User: The target is an L,D-TPase catalytic domain-containing protein.

Target sequence: MRRRGRTARRGLVAATAVVLTAGAVAGCEAKETGAGGPLIKISQAPQKAPAAPPSKPSAPPTHSAPPAEPAPPRVEQQPKPARPAARTVVRMAPGSRGDHVRDLQARLRQLGLFGRNPTGYYGSVTAGSVTAFQKKHGLAPTGKVTDPVLTALRARTRQPTRMELYPPTSRPPAAPDPRCTTGRALCISKSSRTAVWMVDGKIRQAMDVRFGSAYTPTREGRFKVNFKSRHHHSTLYDTPMPYAMFFSRGQAVHYSADFAARGYAGASHGCVNVRDKATIAKVFAEIRPGDKVIVYK

Starting binder: KEFTDKEKDEFFGSEEEQQKRFERFHKKYSKNGKLTRKEEFLKQLAFSKETEEIAKEQGYDLKFNEDFSDEEYLKLFEQ

Backbone model:
Amino acid sequence: MRRRGRTARRGLVAATAVVLTAGAVAGCEAKETGAGGPLIKISQAPQKAPAAPPSKPSAPPTHSAPPAEPAPPRVEQQPKPARPAARTVVRMAPGSRGDHVRDLQARLRQLGLFGRNPTGYYGSVTAGSVTAFQKKHGLAPTGKVTDPVLTALRARTRQPTRMELYPPTSRPPAAPDPRCTTGRALCISKSSRTAVWMVDGKIRQAMDVRFGSAYTPTREGRFKVNFKSRHHHSTLYDTPMPYAMFFSRGQAVHYSADFAARGYAGASHGCVNVRDKATIAKVFAEIRPGDKVIVYK
Amino acid sequence: KEFTDKEKDEFFGSEEEQQKRFERFHKKYSKNGKLTRKEEFLKQLAFSKETEEIAKEQGYDLKFNEDFSDEEYLKLFEQ
């Protein structure tokens, strides 16, 4: 029972004197200079940049008091309510605010009925999502949350995590690809333009990402990290690539100051750009060569 | 065989050592001047292959599975 001793020769040190060349080395990055072939559209998510606001023509509404109600008053004694209708107690409705609304929205998101990030404000989108839940489960479709609605909702959902209540991304992350749900994976969705760092099926970090153009597309598939470079510099594009995690030859996940400044107005040359520097730094600290990188639609 | 994070770090070296190895590849490939996009990809491919061999010598499989082959990607550089 002796299993040791197979030591590979280690390539012994041959630290040659390094003459400083430009210390950083390429990957894909940043802006196209405008030469080159036409960029092609991947079907990009539409970004509705708002146009200039229209000037409103304004006719203020006239509001004159109409004649008051028909004939006044009979003096009518209001009958006392026999009792409150306990099952009609509304706990949340349009206009409600607070942590309980945020919890509701996150639970509706778990069920695929709320397509936005939780806000803690019960607006028309939330009311529509509650109505959809009510219809699906045989409840009166009032768009208001009563105790029966809460009971039904809680029976079908888990308690939301802090990340579900307060997502760090501008859009909800897409459902993780099945390949992301075991082990350690950086799970990158082109459709939601988000990446999540997952360990044993649990999301540890989430971040907004930007991808390559059709001319230099970000590769899709199952990859592994092969190289990390904390202060990487692209010599091809002469740009910094902080926190670079290479997963497919020259394609890396890295922080991009251009993405942080300009958002989705541009594209990378194939790398996965991250605009939240603090978040990618946390991922960089944990990730190792050999960890999965899954790029999917 | 599973490997710990410490063992993986020993296989690949520190961040500084890995960075120096990457810079050696860049110096080797750029001795005639600035690299084209295709040449940069070929350098990165060679570097990645060496990383795979380092891991394989230690019994760790770092081989990539890709839905979009290196050959298919290279065609994008030739128009």

Expert: All structures and effects on binding here are computed, not measured.

User: What do Phe22Tyr and Gln44Phe do together? Binder Phe22 rests against the target's Phe227 and His232, and Gln44 against its Gly250.

Expert: This mutant comes out ahead in the prediction and becomes the baseline. In a shifted pose, Tyr22 keeps the same partners, while Phe44 meets target Phe246, Arg249 and Gly250. The ring probably buries more surface than glutamine, though either change could be responsible.

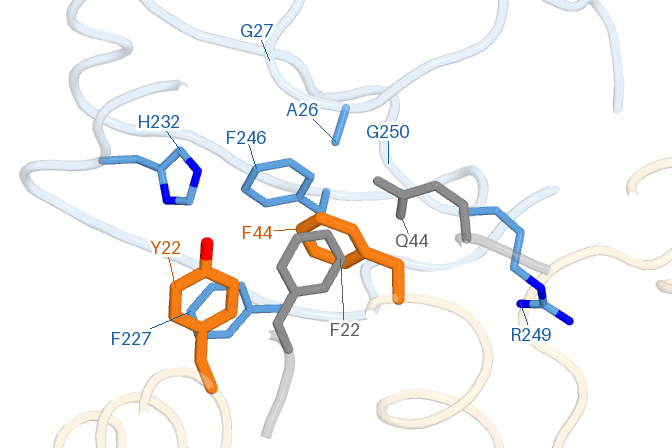
Phe22Tyr and Gln44Phe near target Phe227, His232, Phe246 and Arg249, with old side chains gray, new ones orange and target residues blue. Throughout, dashed lines are the polar contacts of just the one model drawn; the description keeps to bonds found in a majority of the models.

User: What about Ile54Leu? Ile54, on the binder's third helix, has no lasting contact with the target.

Expert: Predicted affinity rises sharply, making this the baseline. Leu54 reaches Leu12 and Ala15 in the target's hydrophobic N-terminal stretch, which leucine's different branching may fit better. The pose also shifts, giving binder Asp5 a salt bridge to target Arg184, so the gain may not be purely local.

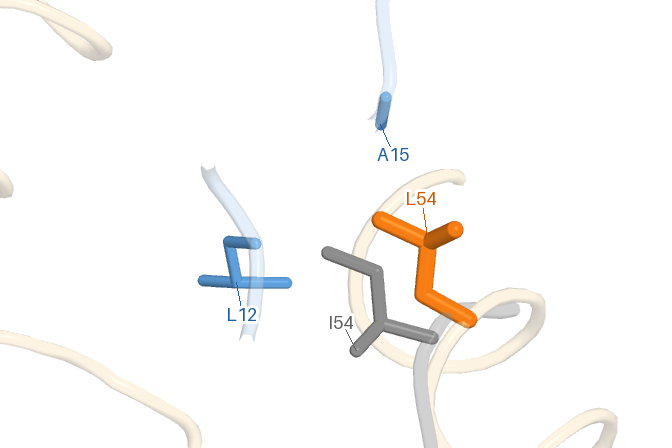
Ile54Leu beside target Leu12 and Ala15.

User: And Arg37His with Phe41Gln? On that same helix, Arg37 touches target Leu236, and Phe41 lies against target Arg249.

Expert: The mutant is a far poorer predicted binder and is dropped. It cannot be placed reliably on the target. Shortening one side chain and removing the other's ring plausibly costs packing, but their effects can't be separated.

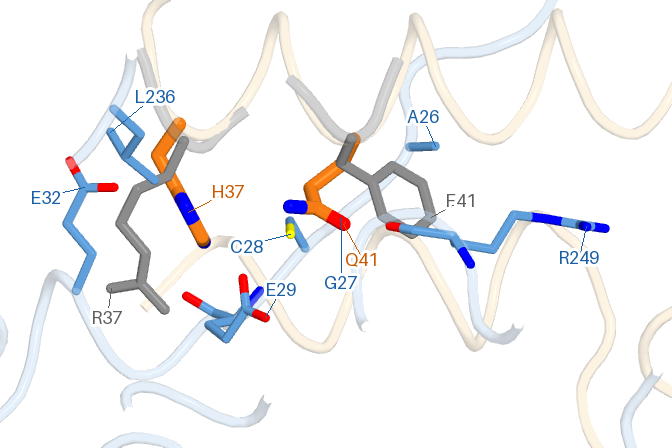
Arg37His and Phe41Gln overlaid on the baseline pose, near target Leu236 and Arg249.

User: How do Tyr22Phe and Leu42Lys fare? Tyr22 contacts target Phe227 and His232, and Leu42 contacts target Val25 and Ala26.

Expert: They are predicted to weaken binding greatly, so the baseline stays. Phe22 retains both partners, whereas Lys42 has none. A charge in place of a hydrophobic contact is the likelier culprit, although the missing hydroxyl could matter too.

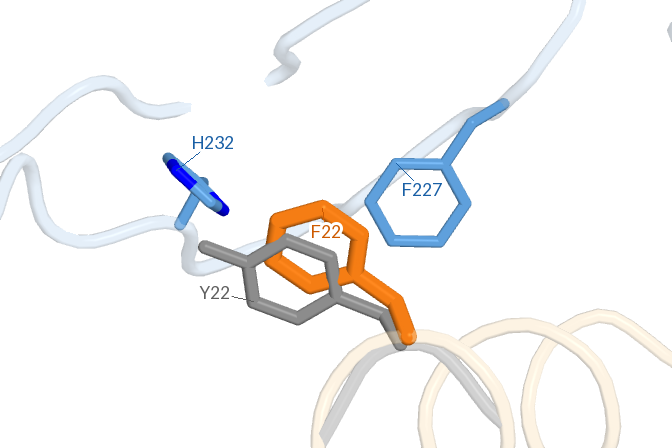
Tyr22Phe beside target Phe227 and His232.

User: What happens with Gln19Leu? Gln19, on the binder's second helix, hydrogen-bonds to target Ser229.

Expert: Predicted affinity falls steeply, and the change is discarded. No trustworthy pose emerges. Leucine is similar in size but cannot make that side-chain hydrogen bond, suggesting that the polar amide matters.

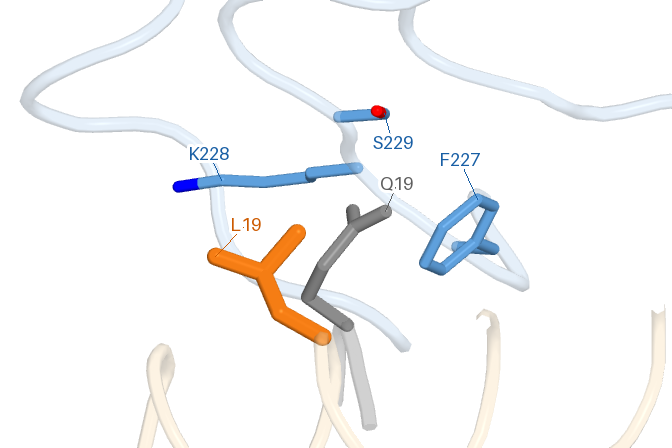
Gln19Leu overlaid on the baseline pose, near target Phe227, Lys228 and Ser229.

User: And Glu78Lys? Glu78, near the binder's C-terminus, has no regular partner on the target.

Expert: Predicted binding is essentially unchanged, and the baseline stands. The pose shifts, but Lys78 also stays clear of the target, probably explaining why reversing the charge matters little.

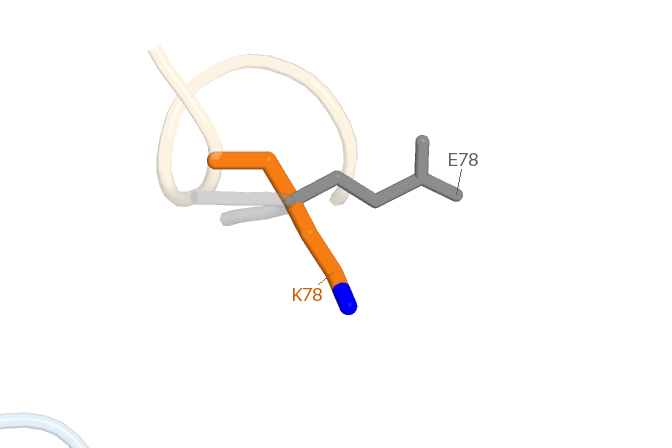
Glu78Lys, with no target residue close enough to show.

User: What about Thr51Val with Asp67Arg? Thr51 makes no steady contact. Asp67, in a binder loop, touches target Gly221 and Arg222, forming a salt bridge with the latter and a hydrogen bond to its backbone.

Expert: This pair comes out behind in the prediction and isn't kept. In a different pose, Arg67 touches target Glu220 and Gly221 and hydrogen-bonds to the Glu220 backbone. Losing the salt bridge may be the cost, though Val51, still without contacts, could contribute.

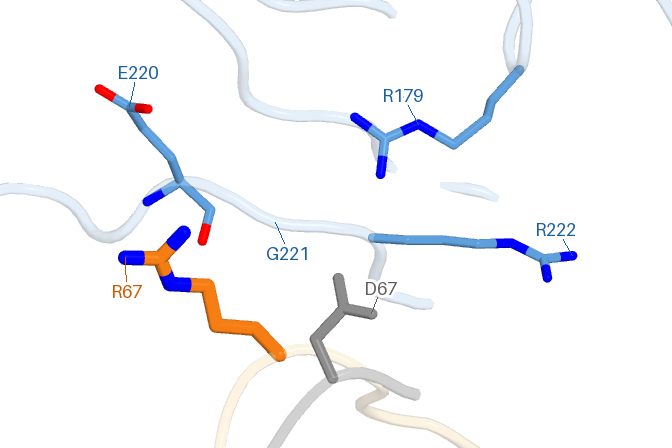
Asp67Arg near target Arg179, Glu220, Gly221 and Arg222.

User: How about Ala46Val with Phe68Met? Ala46 only grazes target Leu20, and Phe68 brushes target Glu220 and Phe223.

Expert: They are predicted to destabilize the complex severely and are set aside. The mutant's placement is uncertain, and such light contacts don't explain the loss. Valine's poorer fit to helices is one possibility.

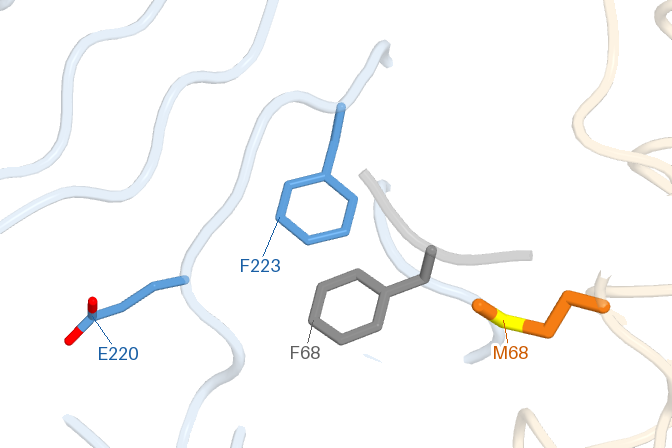
Phe68Met overlaid on the baseline pose, near target Glu220 and Phe223.

User: What does Lys49Arg do? Binder Lys49 just skims target Leu20.

Expert: It leaves the mutant far behind in the prediction, so lysine stays. Arg49 finds no steady partner, and the shifted pose loses contacts elsewhere, including binder Asp5's salt bridge to target Arg184. Why so conservative a change does this is unclear.

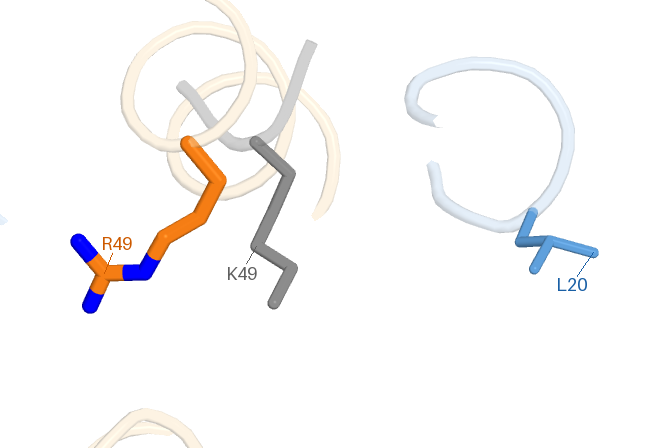
Lys49Arg near target Leu20.

User: And Leu35Phe with Asp61Val? Both sit in binder loops, in faint contact with target Leu236 and Lys224 respectively.

Expert: Predicted affinity drops a long way, and neither is kept. There is no dependable pose to interpret. The changes might disturb the binder's own loops, but the contacts offer little explanation.

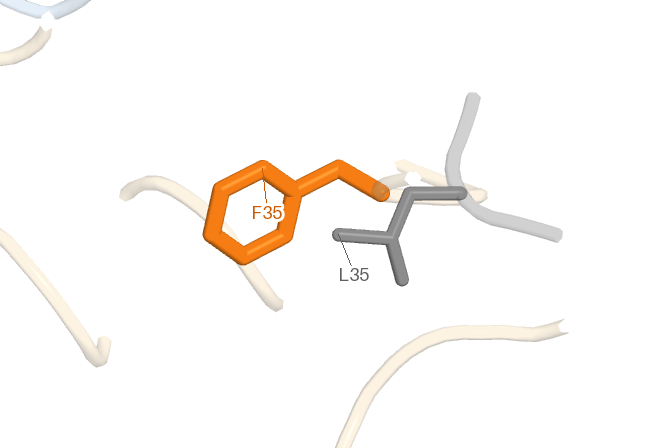
Leu35Phe overlaid on the baseline pose, with no target residue close enough to show.

User: What about Lys43Met with Ser48Glu? Lys43 has no lasting target contact, while Ser48 hydrogen-bonds to target Asn226 and Arg249.

Expert: This is a better predicted binder, and it becomes the baseline. In a different pose, Glu48 keeps the Asn226 hydrogen bond, lies against both residues and forms a salt bridge with Arg249. That charge pairing is the likely benefit, although Met43, which also lacks target contacts, may help indirectly.

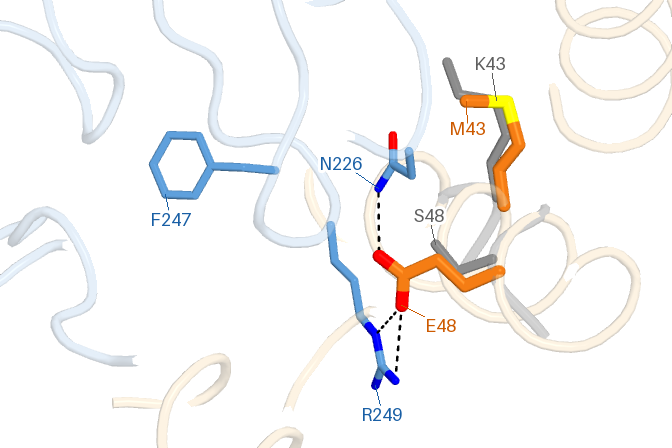
Lys43Met and Ser48Glu, with target Asn226, Phe247 and Arg249.

User: How do Asp5Ala and Gln19Met fare? Asp5, on the binder's first helix, forms salt bridges with target Arg184 and Arg288. Gln19 still hydrogen-bonds to target Ser229.

Expert: The pair is predicted to weaken binding drastically, leaving the baseline in place. The binder sits differently, with Ala5 out of contact and Met19 against target Phe227. Both positions lose polar links that this nonpolar contact apparently cannot replace.

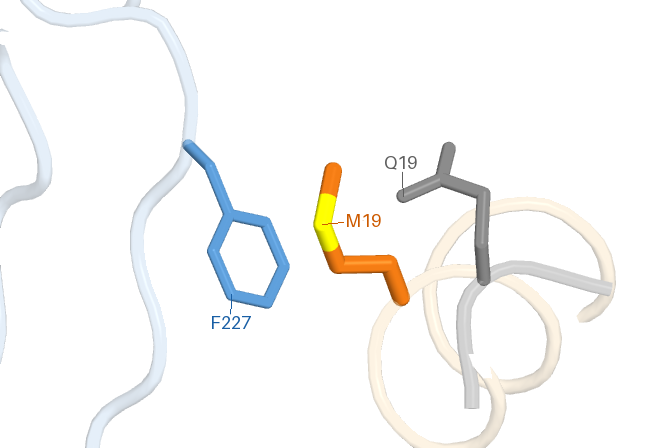
Gln19Met beside target Phe227.

User: And Asp5Gln with Glu48Pro? Asp5 pairs with those two arginines, and Glu48 with target Asn226 and Arg249.

Expert: The mutant falls far behind in the prediction and is dropped. It has no convincing position on the target. Both negative charges disappear, and proline may distort the third helix; either could account for the loss.

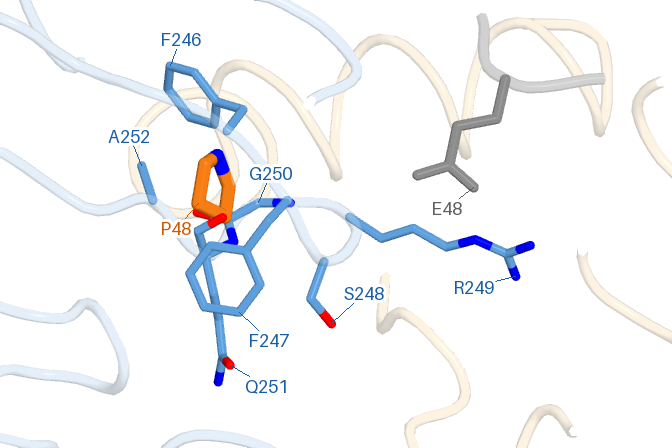
Glu48Pro overlaid on the baseline pose, near target Phe246, Arg249 and Gly250.

User: What does Asp67Glu do? Asp67 has its salt bridge and hydrogen bond to target Arg222.

Expert: Predicted affinity holds about level, so Asp67 stays. Glu67 keeps the bond to the Arg222 backbone but pairs its charge with target Arg179, while binder Glu66 switches from Arg179 to Arg222. The acids trade partners, which probably evens out.

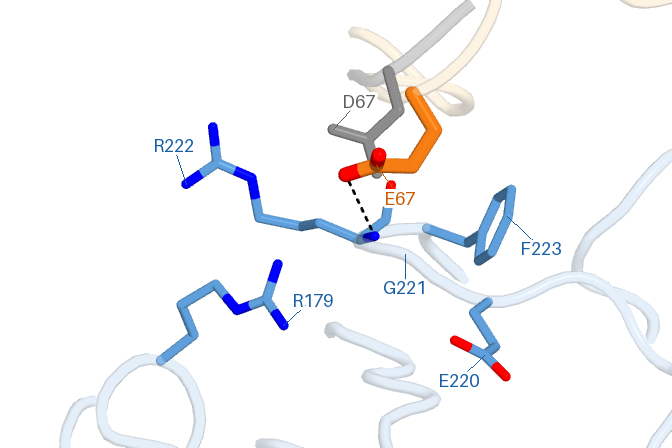
Asp67Glu near target Arg179, Gly221, Arg222 and Phe223.

User: What about Glu57Lys with Glu66Lys? Glu57 has no steady partner. Glu66 forms a salt bridge with target Arg179 and a backbone-to-backbone hydrogen bond with target Arg222.

Expert: They make little difference to predicted binding, and the baseline remains. Lys57 stays out of contact. Lys66 loses the salt bridge and sits near the like-charged target Lys224, but keeps the backbone bond, which may matter more here than charge.

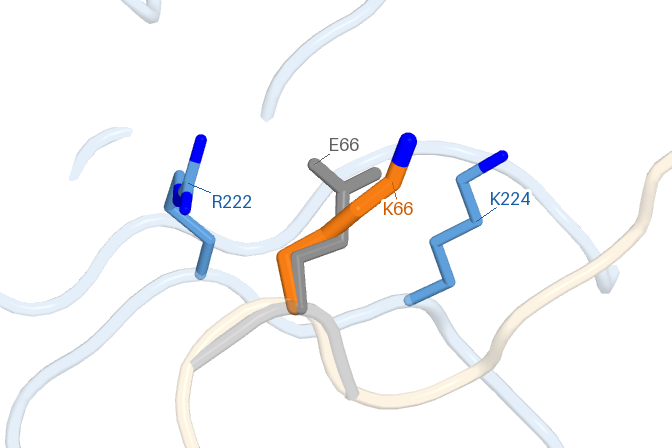
Glu66Lys near target Arg222 and Lys224.

User: Which design is best overall?

Expert: The one carrying Phe22Tyr, Lys43Met, Gln44Phe, Ser48Glu and Ile54Leu, a far better predicted binder than the start.

Its sequence: KEFTDKEKDEFFGSEEEQQKRYERFHKKYSKNGKLTRKEEFLMFLAFEKETEELAKEQGYDLKFNEDFSDEEYLKLFEQ

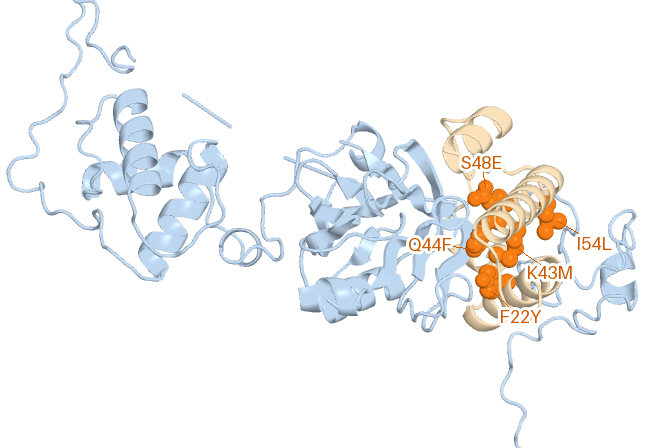
The final complex, with the target pale blue, the binder pale orange and changed side chains as orange spheres.

User: So what does this target want from a binder?

Expert: The predictions favor an aromatic center flanked by polar links. Binder Tyr22, Phe44 and Phe47 gather around target Phe227, while Phe41 and Phe44 lie against target Arg249. Acidic side chains suit the target's arginines: Asp5 and Asp9 at Arg288, Glu48 and Asp70 at Arg249, and either acid at position 67 near Arg222. Position 19 appears to need a hydrogen-bonding partner for target Ser229.

Leucine is favored at binder position 54, although its N-terminal contacts don't persist in the final model. The predictions argue against nonpolar residues at 19 and arginine at 49. Less certainly, since those changes come in pairs, they also discourage removing Asp5's charge or Phe41's ring, and placing lysine at 42, proline at 48 or arginine at 67.